A binder for this site has to satisfy two kinds of chemistry at once. The target, a HicB-like antitoxin domain from the Terrabacteria group, offers a helical surface where T52, W53, Y55, G56 and L60 can shelter nonpolar side chains. Beside it lie the acidic E41, D48 and D51, and a stretch of loop and strand from P30 to G36 whose backbone offers hydrogen bonds. Covering a polar group means taking away its water, so what should a binder put where?

The target sequence is: MTGSDNLRYSLWIRWSEEDQLYIVEVPELPGCKTHGKTYVEAVIQAQDAMDTWIYGHRALGYPIPQPDLYDATDHGPTSALRPAERRS

The starting design, a minibinder of 63 residues, is: PSLSERGQRFFEIMLRNFLKAKRDGREAVDRLAEAMRPYIDRKFGEEDRRILIRLMEEVVRAL

This is the structural model for those sequences.
Amino acid sequence: MTGSDNLRYSLWIRWSEEDQLYIVEVPELPGCKTHGKTYVEAVIQAQDAMDTWIYGHRALGYPIPQPDLYDATDHGPTSALRPAERRS
Amino acid sequence: PSLSERGQRFFEIMLRNFLKAKRDGREAVDRLAEAMRPYIDRKFGEEDRRILIRLMEEVVRAL
Repeated sequence: MTGSDNLRYSLWIRWSEEDQLYIVEVPELPGCKTHGKTYVEAVIQAQDAMDTWIYGHRALGYPIPQPDLYDATDHGPTSALRPAERRS
Repeated sequence: PSLSERGQRFFEIMLRNFLKAKRDGREAVDRLAEAMRPYIDRKFGEEDRRILIRLMEEVVRAL
């Protein structure tokens, strides 16, 4: 079922003042980036970008990173990235 | 040639995948090209498909 989890990847959506559009990146998938004129469009385009990214990486035999799933025990912004060494 | 916006966005991702493949050598580049042809055929209409295949062949030749 690994390939069926592509809808669980994170989206990082930021407004670009220079380009006058939203840039969307998929942090788990390095280089998977696209854009949209609206927030909703950026999300739609990101799904297309993820599909293309994953297909190409599978064809190359490259690993497909797992989604970074939400953990309800996280305590907000200070736990957005957890340094595993710091917590062990 | 007039590639659609969807085609342009696709090309950007495809190019990045080819640049990664180049790091692993010619076999990886060729393997990616072989896989991409049927993928493009499925996702795009005739005009975008023709342009994207030509662009991909140019990328493969340049790498």

Every structure and every outcome described here is a computational prediction, and none is a measurement.

The binder meets the target with two helices. The first runs from R6 and R9, paired with the target's D48 and E41, to D24, which lies against the target's Y62. The second lays L32, M36 and Y39 along the target's helix and pairs K43 with the target's D51. Each round mutates the binder and is compared with the working design, the best so far.

What happens when I13Q puts an amide in place of a hydrocarbon in the first helix? The modelled interface improves. Isoleucine rests against the target's A49, T52 and W53. Glutamine keeps T52 and W53 and also hydrogen bonds to the backbone of the target's G31 and K33, while the binder's N17 trades its bond to the target's H57 for one to the T52 backbone. The likely advantage is that one side chain now serves both the nonpolar and the polar surface. Q13 enters the working design.

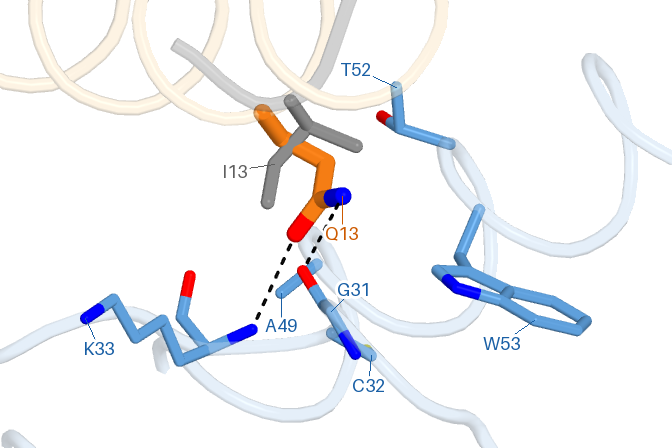
I13Q near the target's G31, K33, T52 and W53, with the old side chain gray, the new one orange and target residues blue. These views use one predicted model apiece and draw its polar contacts as dashes; the text goes by what most predictions agree on, which may be fewer bonds.

How does the design take a charge reversal in the same helix, R9E? Predicted affinity decreases. Arginine forms a salt bridge with the target's E41, bonds to the H35 backbone and lies along H35 and Q45. Glutamate finds hydrogen bonds to the target's T34 and H35, but these apparently cannot make up for replacing an attraction to E41 with a second negative charge. R9 stays.

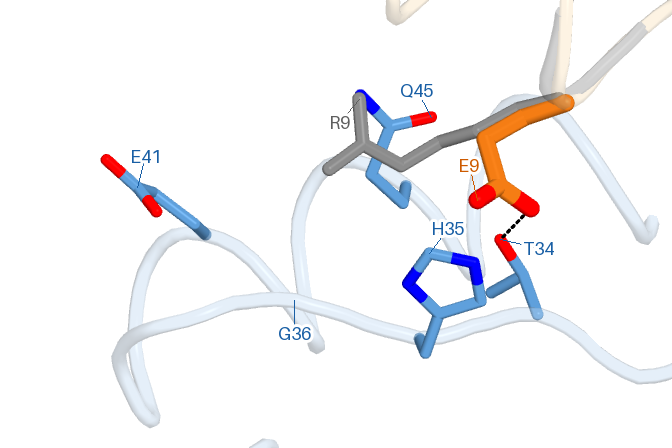
R9E with the target's T34, H35, E41 and Q45.

What about an aromatic ring one turn along, E12Y? This is computed to be strongly unfavorable. The glutamate only grazes the target's H35, and tyrosine finds no lasting partner on the target. So small a change in contacts does not explain so large a loss. E12 is retained.

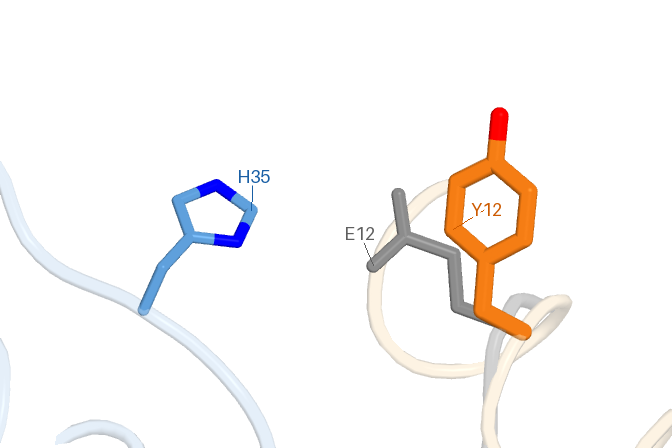
E12Y beside the target's H35.

Suppose Q13E turns the new amide into a carboxylate of nearly the same shape? The modelled interface deteriorates sharply, and the binder can no longer be placed with confidence. Glutamine can donate hydrogen bonds to backbone carbonyls, whereas charged glutamate can only accept them. Losing that role at the target's G31 and K33, while bringing a charge up against W53, is a plausible cause. Q13 remains.

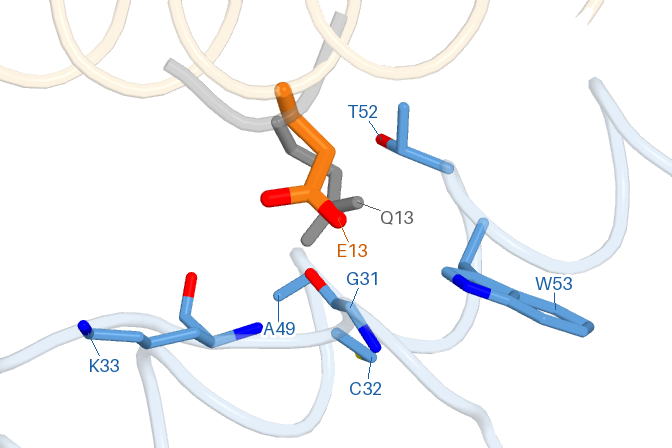
Q13E among the target's G31, K33, T52 and W53.

In the second helix, what comes of swapping one isomer for another, L32I? Predicted affinity falls steeply. Leucine fits against the target's G56 and L60, while the isoleucine variant yields no reliable arrangement of the complex. Isoleucine branches closer to the backbone and suits a helix less well, so shape may matter here as much as hydrophobicity. The design keeps L32.

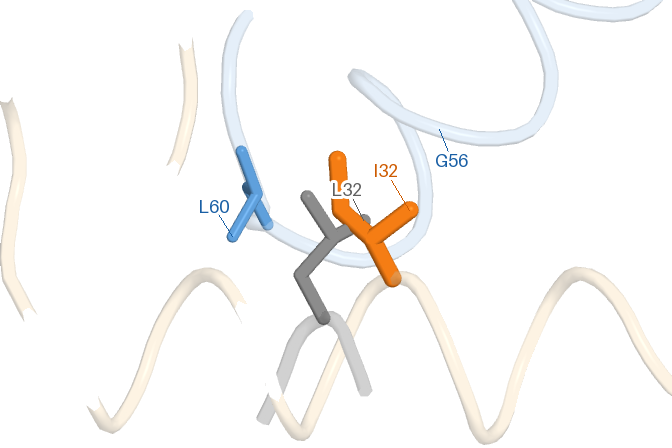
L32I with the target's G56 and L60.

What if P38I removes the proline from that helix? The result is computed to be highly unfavorable. Both residues merely brush the target's Y55, and the losses appear further along. The binder's Y39 loses its packing and backbone bond with the target's T52, and the binder's K43 loses its salt bridge to D51. Proline may shape the helix so that these residues reach their partners, and it stays.

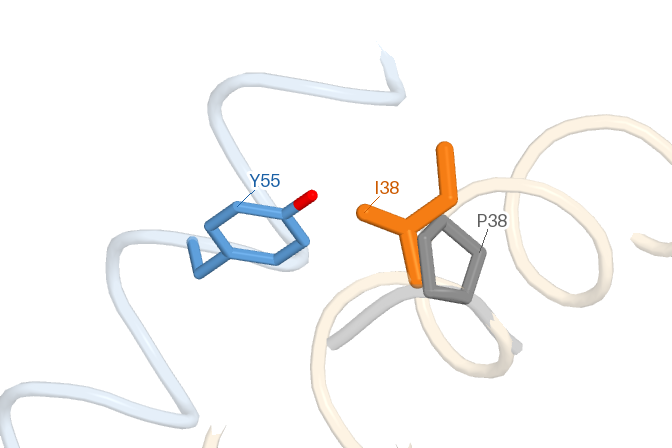
P38I next to the target's Y55.

How does a mutation in each helix, K20Y+R42E, play out? The modelled interface deteriorates. K20 hydrogen bonds to the target's P30 backbone and to H57, whereas tyrosine lies against H57 and Y62 without those bonds. R42 has only a glancing contact with the target's Y55, and glutamate holds none consistently. The lost lysine bonds are the more visible suspect, but the two effects cannot be separated. Neither mutation is kept.

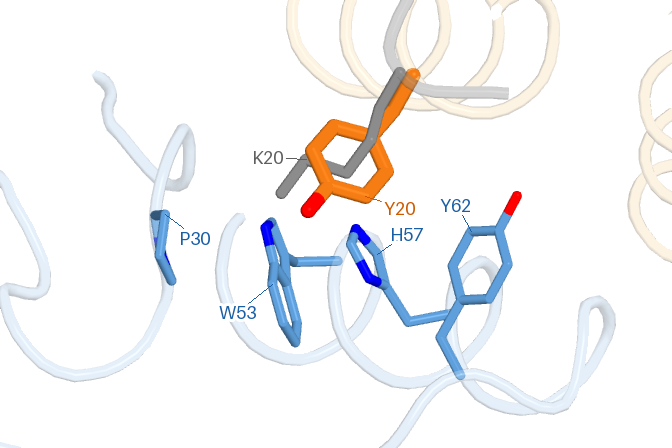
K20Y with the target's P30, H57 and Y62.

Where does R31Y, early in the second helix, take us? To a large decrease in predicted affinity. In the working design, arginine only skims the target's A59 and L60, and tyrosine actually settles against A59. The contacts leave the loss unexplained, a reminder that more contact need not mean a better design. R31 stays for this round.

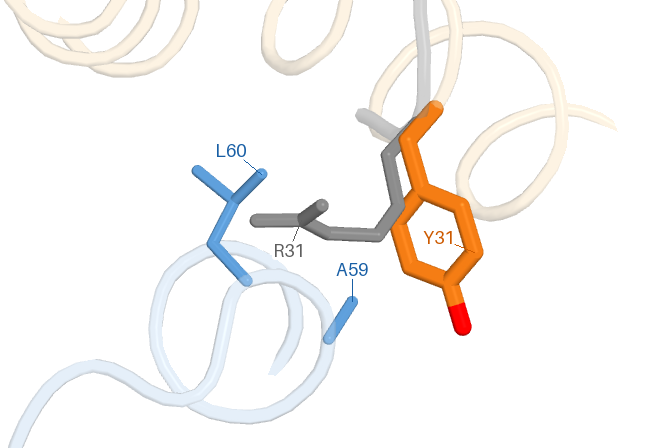
R31Y near the target's A59 and L60.

What does added bulk do in the first helix, with A21L? The modelled interface deteriorates badly. Alanine's methyl group sits against the target's L60, and with leucine the prediction no longer settles on a trustworthy complex. Extra volume here may disturb how the helices seat, although without a dependable structure that is a guess. A21 is retained.

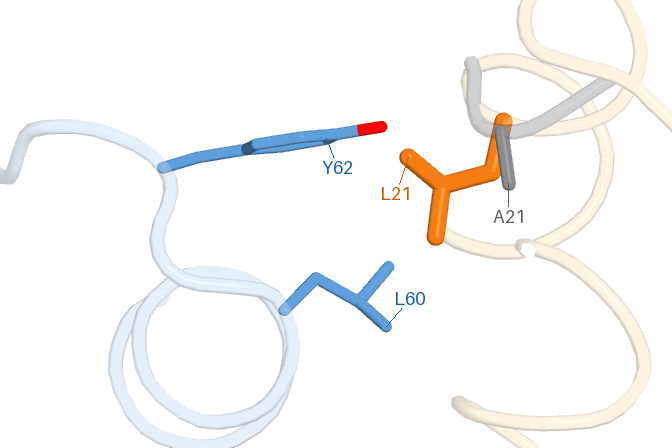
A21L with the target's L60 and Y62.

And if two side chains of the second helix shrink together, M36V+Y39L? The pair is computed to be very unfavorable. Valine scarcely reaches the target's Y55, against which methionine rests. Leucine at 39 still meets Y55 but gives up tyrosine's packing and hydrogen bonds with the target's T52. The binder's R16 also slips off the target's G31. Either mutation could be responsible, and both are dropped.

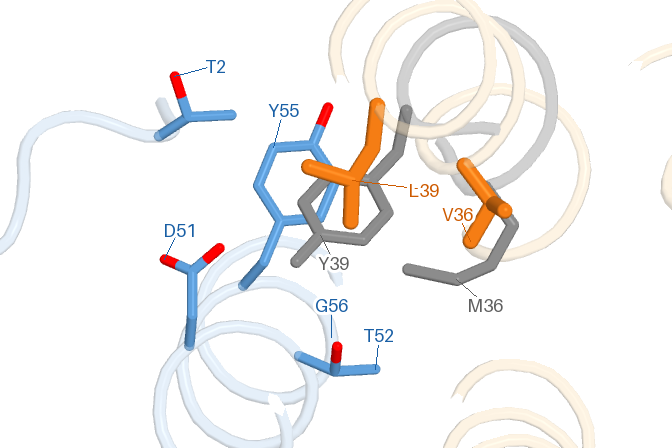
M36V+Y39L with the target's D51, T52, Y55 and G56.

Back at position 12, what is the effect of a small neutral amide, E12N? Predicted affinity decreases, though less than with tyrosine. Asparagine, too, gives up glutamate's faint contact with the target's H35 and forms no stable replacement. Both variants remove a negative charge and a good helix former, which might matter, but the contacts supply no clear reason. E12 stays.

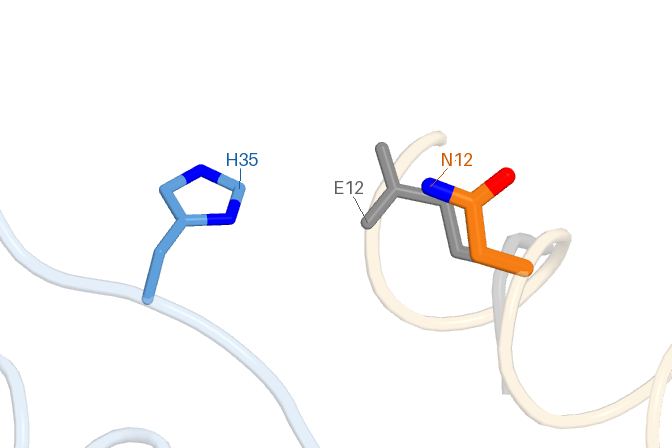
E12N beside the target's H35.

How does the conservative exchange M36L fare on its own? The modelled interface deteriorates markedly. Leucine lies against the target's Y55 just as methionine does, but the binder's Y39 loses its packing against the target's T52. Perhaps the shorter, branched side chain fills this space differently and unsettles its neighbour. The working design is unchanged.

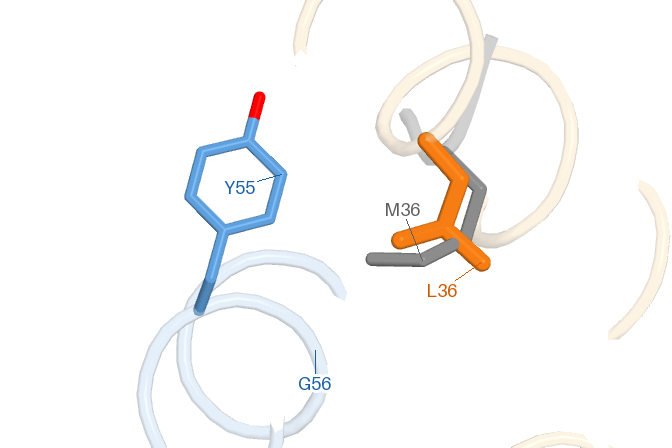
M36L with the target's Y55 and G56.

What follows from R31K+M36F, both in the second helix? Predicted affinity increases. Phenylalanine extends methionine's contact with the target's Y55 to T52 and G56, and lysine rests on the target's L60, which arginine only skims. The binder's E12 gains a hydrogen bond to H35, while its R16 and A21 lose packing and its Y39 loses the bond to the T52 backbone. A flat ring should suit the surface left open by a glycine, though this round cannot divide the credit. Both mutations are carried forward.

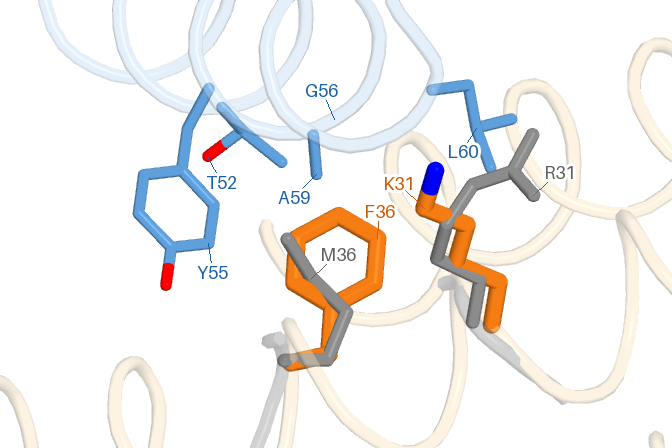
R31K+M36F with the target's T52, Y55, G56 and L60.

What happens with a ring in place of arginine, R9F? It is computed to be strongly unfavorable. Phenylalanine still covers the target's H35 and Q45, but it cannot form the E41 salt bridge or the bond to the H35 backbone. The binder's Q13, R16 and N17 also lose bonds to the target's backbone, although its Y39 gains a bond to T52. Arginine's polar tip seems to help hold the first helix in register, and it stays.

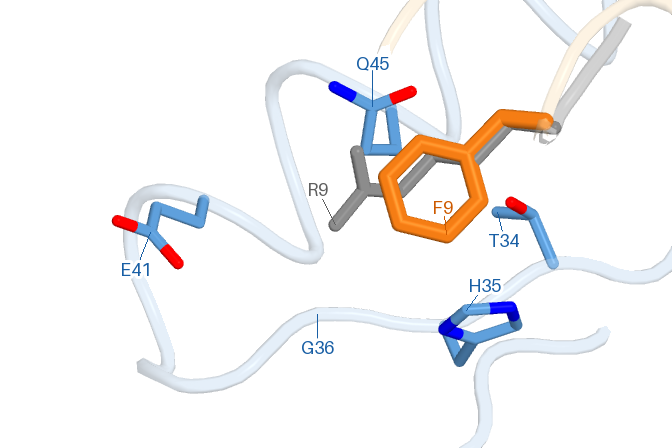
R9F with the target's H35, E41 and Q45.

What if R16L+A21K removes a positive charge and adds one further along the helix? The modelled interface deteriorates severely, leaving the binder's position uncertain. R16 bonds to the backbone of the target's G31 and K33, despite the nearby positive charge of K33, and a leucine side chain cannot do that. Lysine meanwhile adds bulk and charge where alanine lightly meets the target's L60 and Y62. Either could explain the loss, and neither is adopted.

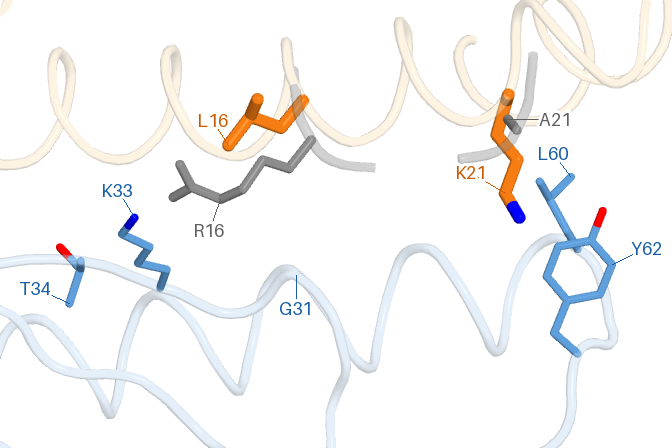
R16L+A21K with the target's G31, K33, L60 and Y62.

Now take N17I: what does a hydrocarbon do in place of this amide? The modelled interface improves. Asparagine offers a hydrogen bond to the target's T52 backbone, whereas isoleucine nestles among T52, W53, G56 and H57. The binder's A21 returns to L60 and its Y39 bonds to T52 again, although its E12 loses the bond to H35 and its K31 leaves L60. Filling this largely nonpolar patch appears to be worth more than the asparagine bond. I17 joins the working design.

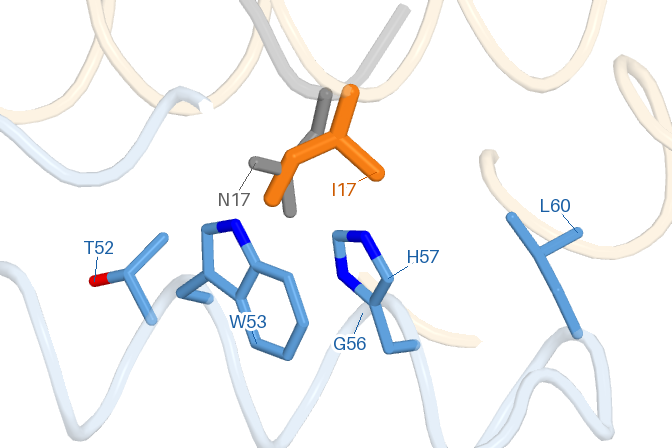
N17I among the target's T52, W53, G56 and H57.

What does the reversion K31R do in this setting? Predicted affinity is essentially unchanged. Lysine by now only grazes the target's A59. Arginine hydrogen bonds to the A59 backbone, and the binder's A35 gains packing against the target's Y55, to no clear benefit. The tie suggests that F36 supplied most of the earlier joint gain, though the background has since changed. K31 stays.

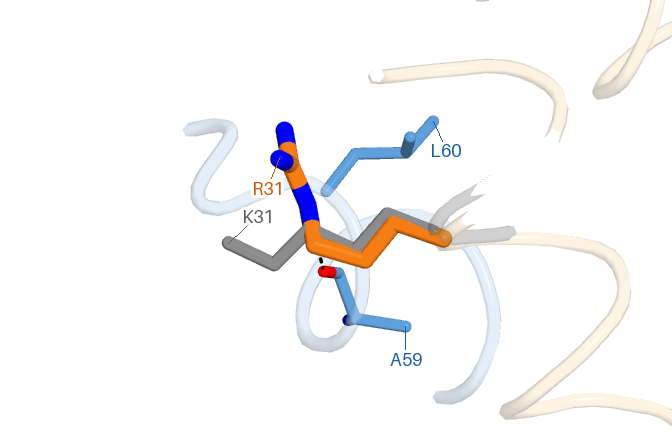
K31R near the target's A59 and L60.

How do two aliphatic replacements in the first helix, R9I+A21L, turn out? Predicted affinity decreases greatly. Isoleucine keeps contact with the target's H35 and Q45 but forfeits the salt bridge and backbone bond. Leucine reaches the target's Y62 as well as L60, yet the binder's I17 comes away from W53 and G56, and its R16 loses the bond to G31. Blame cannot be divided, though both positions have also fared poorly when mutated alone. Neither mutation is kept.

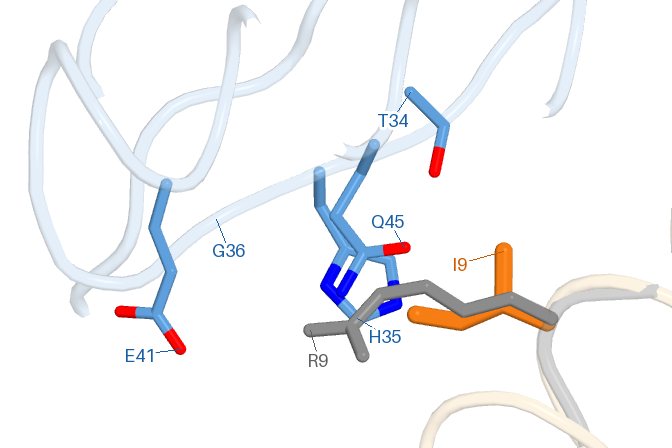
R9I with the target's H35, E41 and Q45.

The best design overall carries I13Q+N17I+R31K+M36F. Its modelled interface is confident and greatly improved over the start.

Its sequence is: PSLSERGQRFFEQMLRIFLKAKRDGREAVDKLAEAFRPYIDRKFGEEDRRILIRLMEEVVRAL

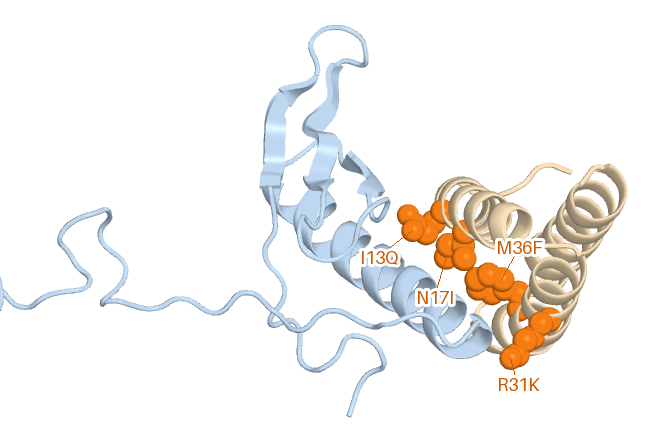
The whole final complex, with the target pale blue, the binder pale orange and the side chains that differ from the start as orange spheres.

So what does this target want from a binder? Along its loop and strand, the predictions favor side chains that donate hydrogen bonds to the backbone: R9 at the target's H35, Q13 and R16 at G31 and K33, and K20 at P30. Its acidic residues take positive partners, with the binder's R9 at E41, R6 at D48 and K43 at D51, though only R9 is tested directly.

On the target's helix, the predictions favor closely fitted nonpolar shapes: the binder's I17 among T52, W53, G56 and H57, F36 across T52, Y55 and G56, and L32 and a small A21 at L60. The binder's Y39 adds a ring against Y55 and hydrogen bonds to D51 and T52. At the margins, the binder's E12 and P38 are preferred to the replacements tried, and position 31 accepts lysine or arginine.

The predictions argue against an acid at binder position 9 or 13, a nonpolar residue at 9, tyrosine at 31 and extra bulk at 21. They also argue against treating hydrophobic residues as interchangeable, since swaps as modest as L32I and M36L are computed to be costly.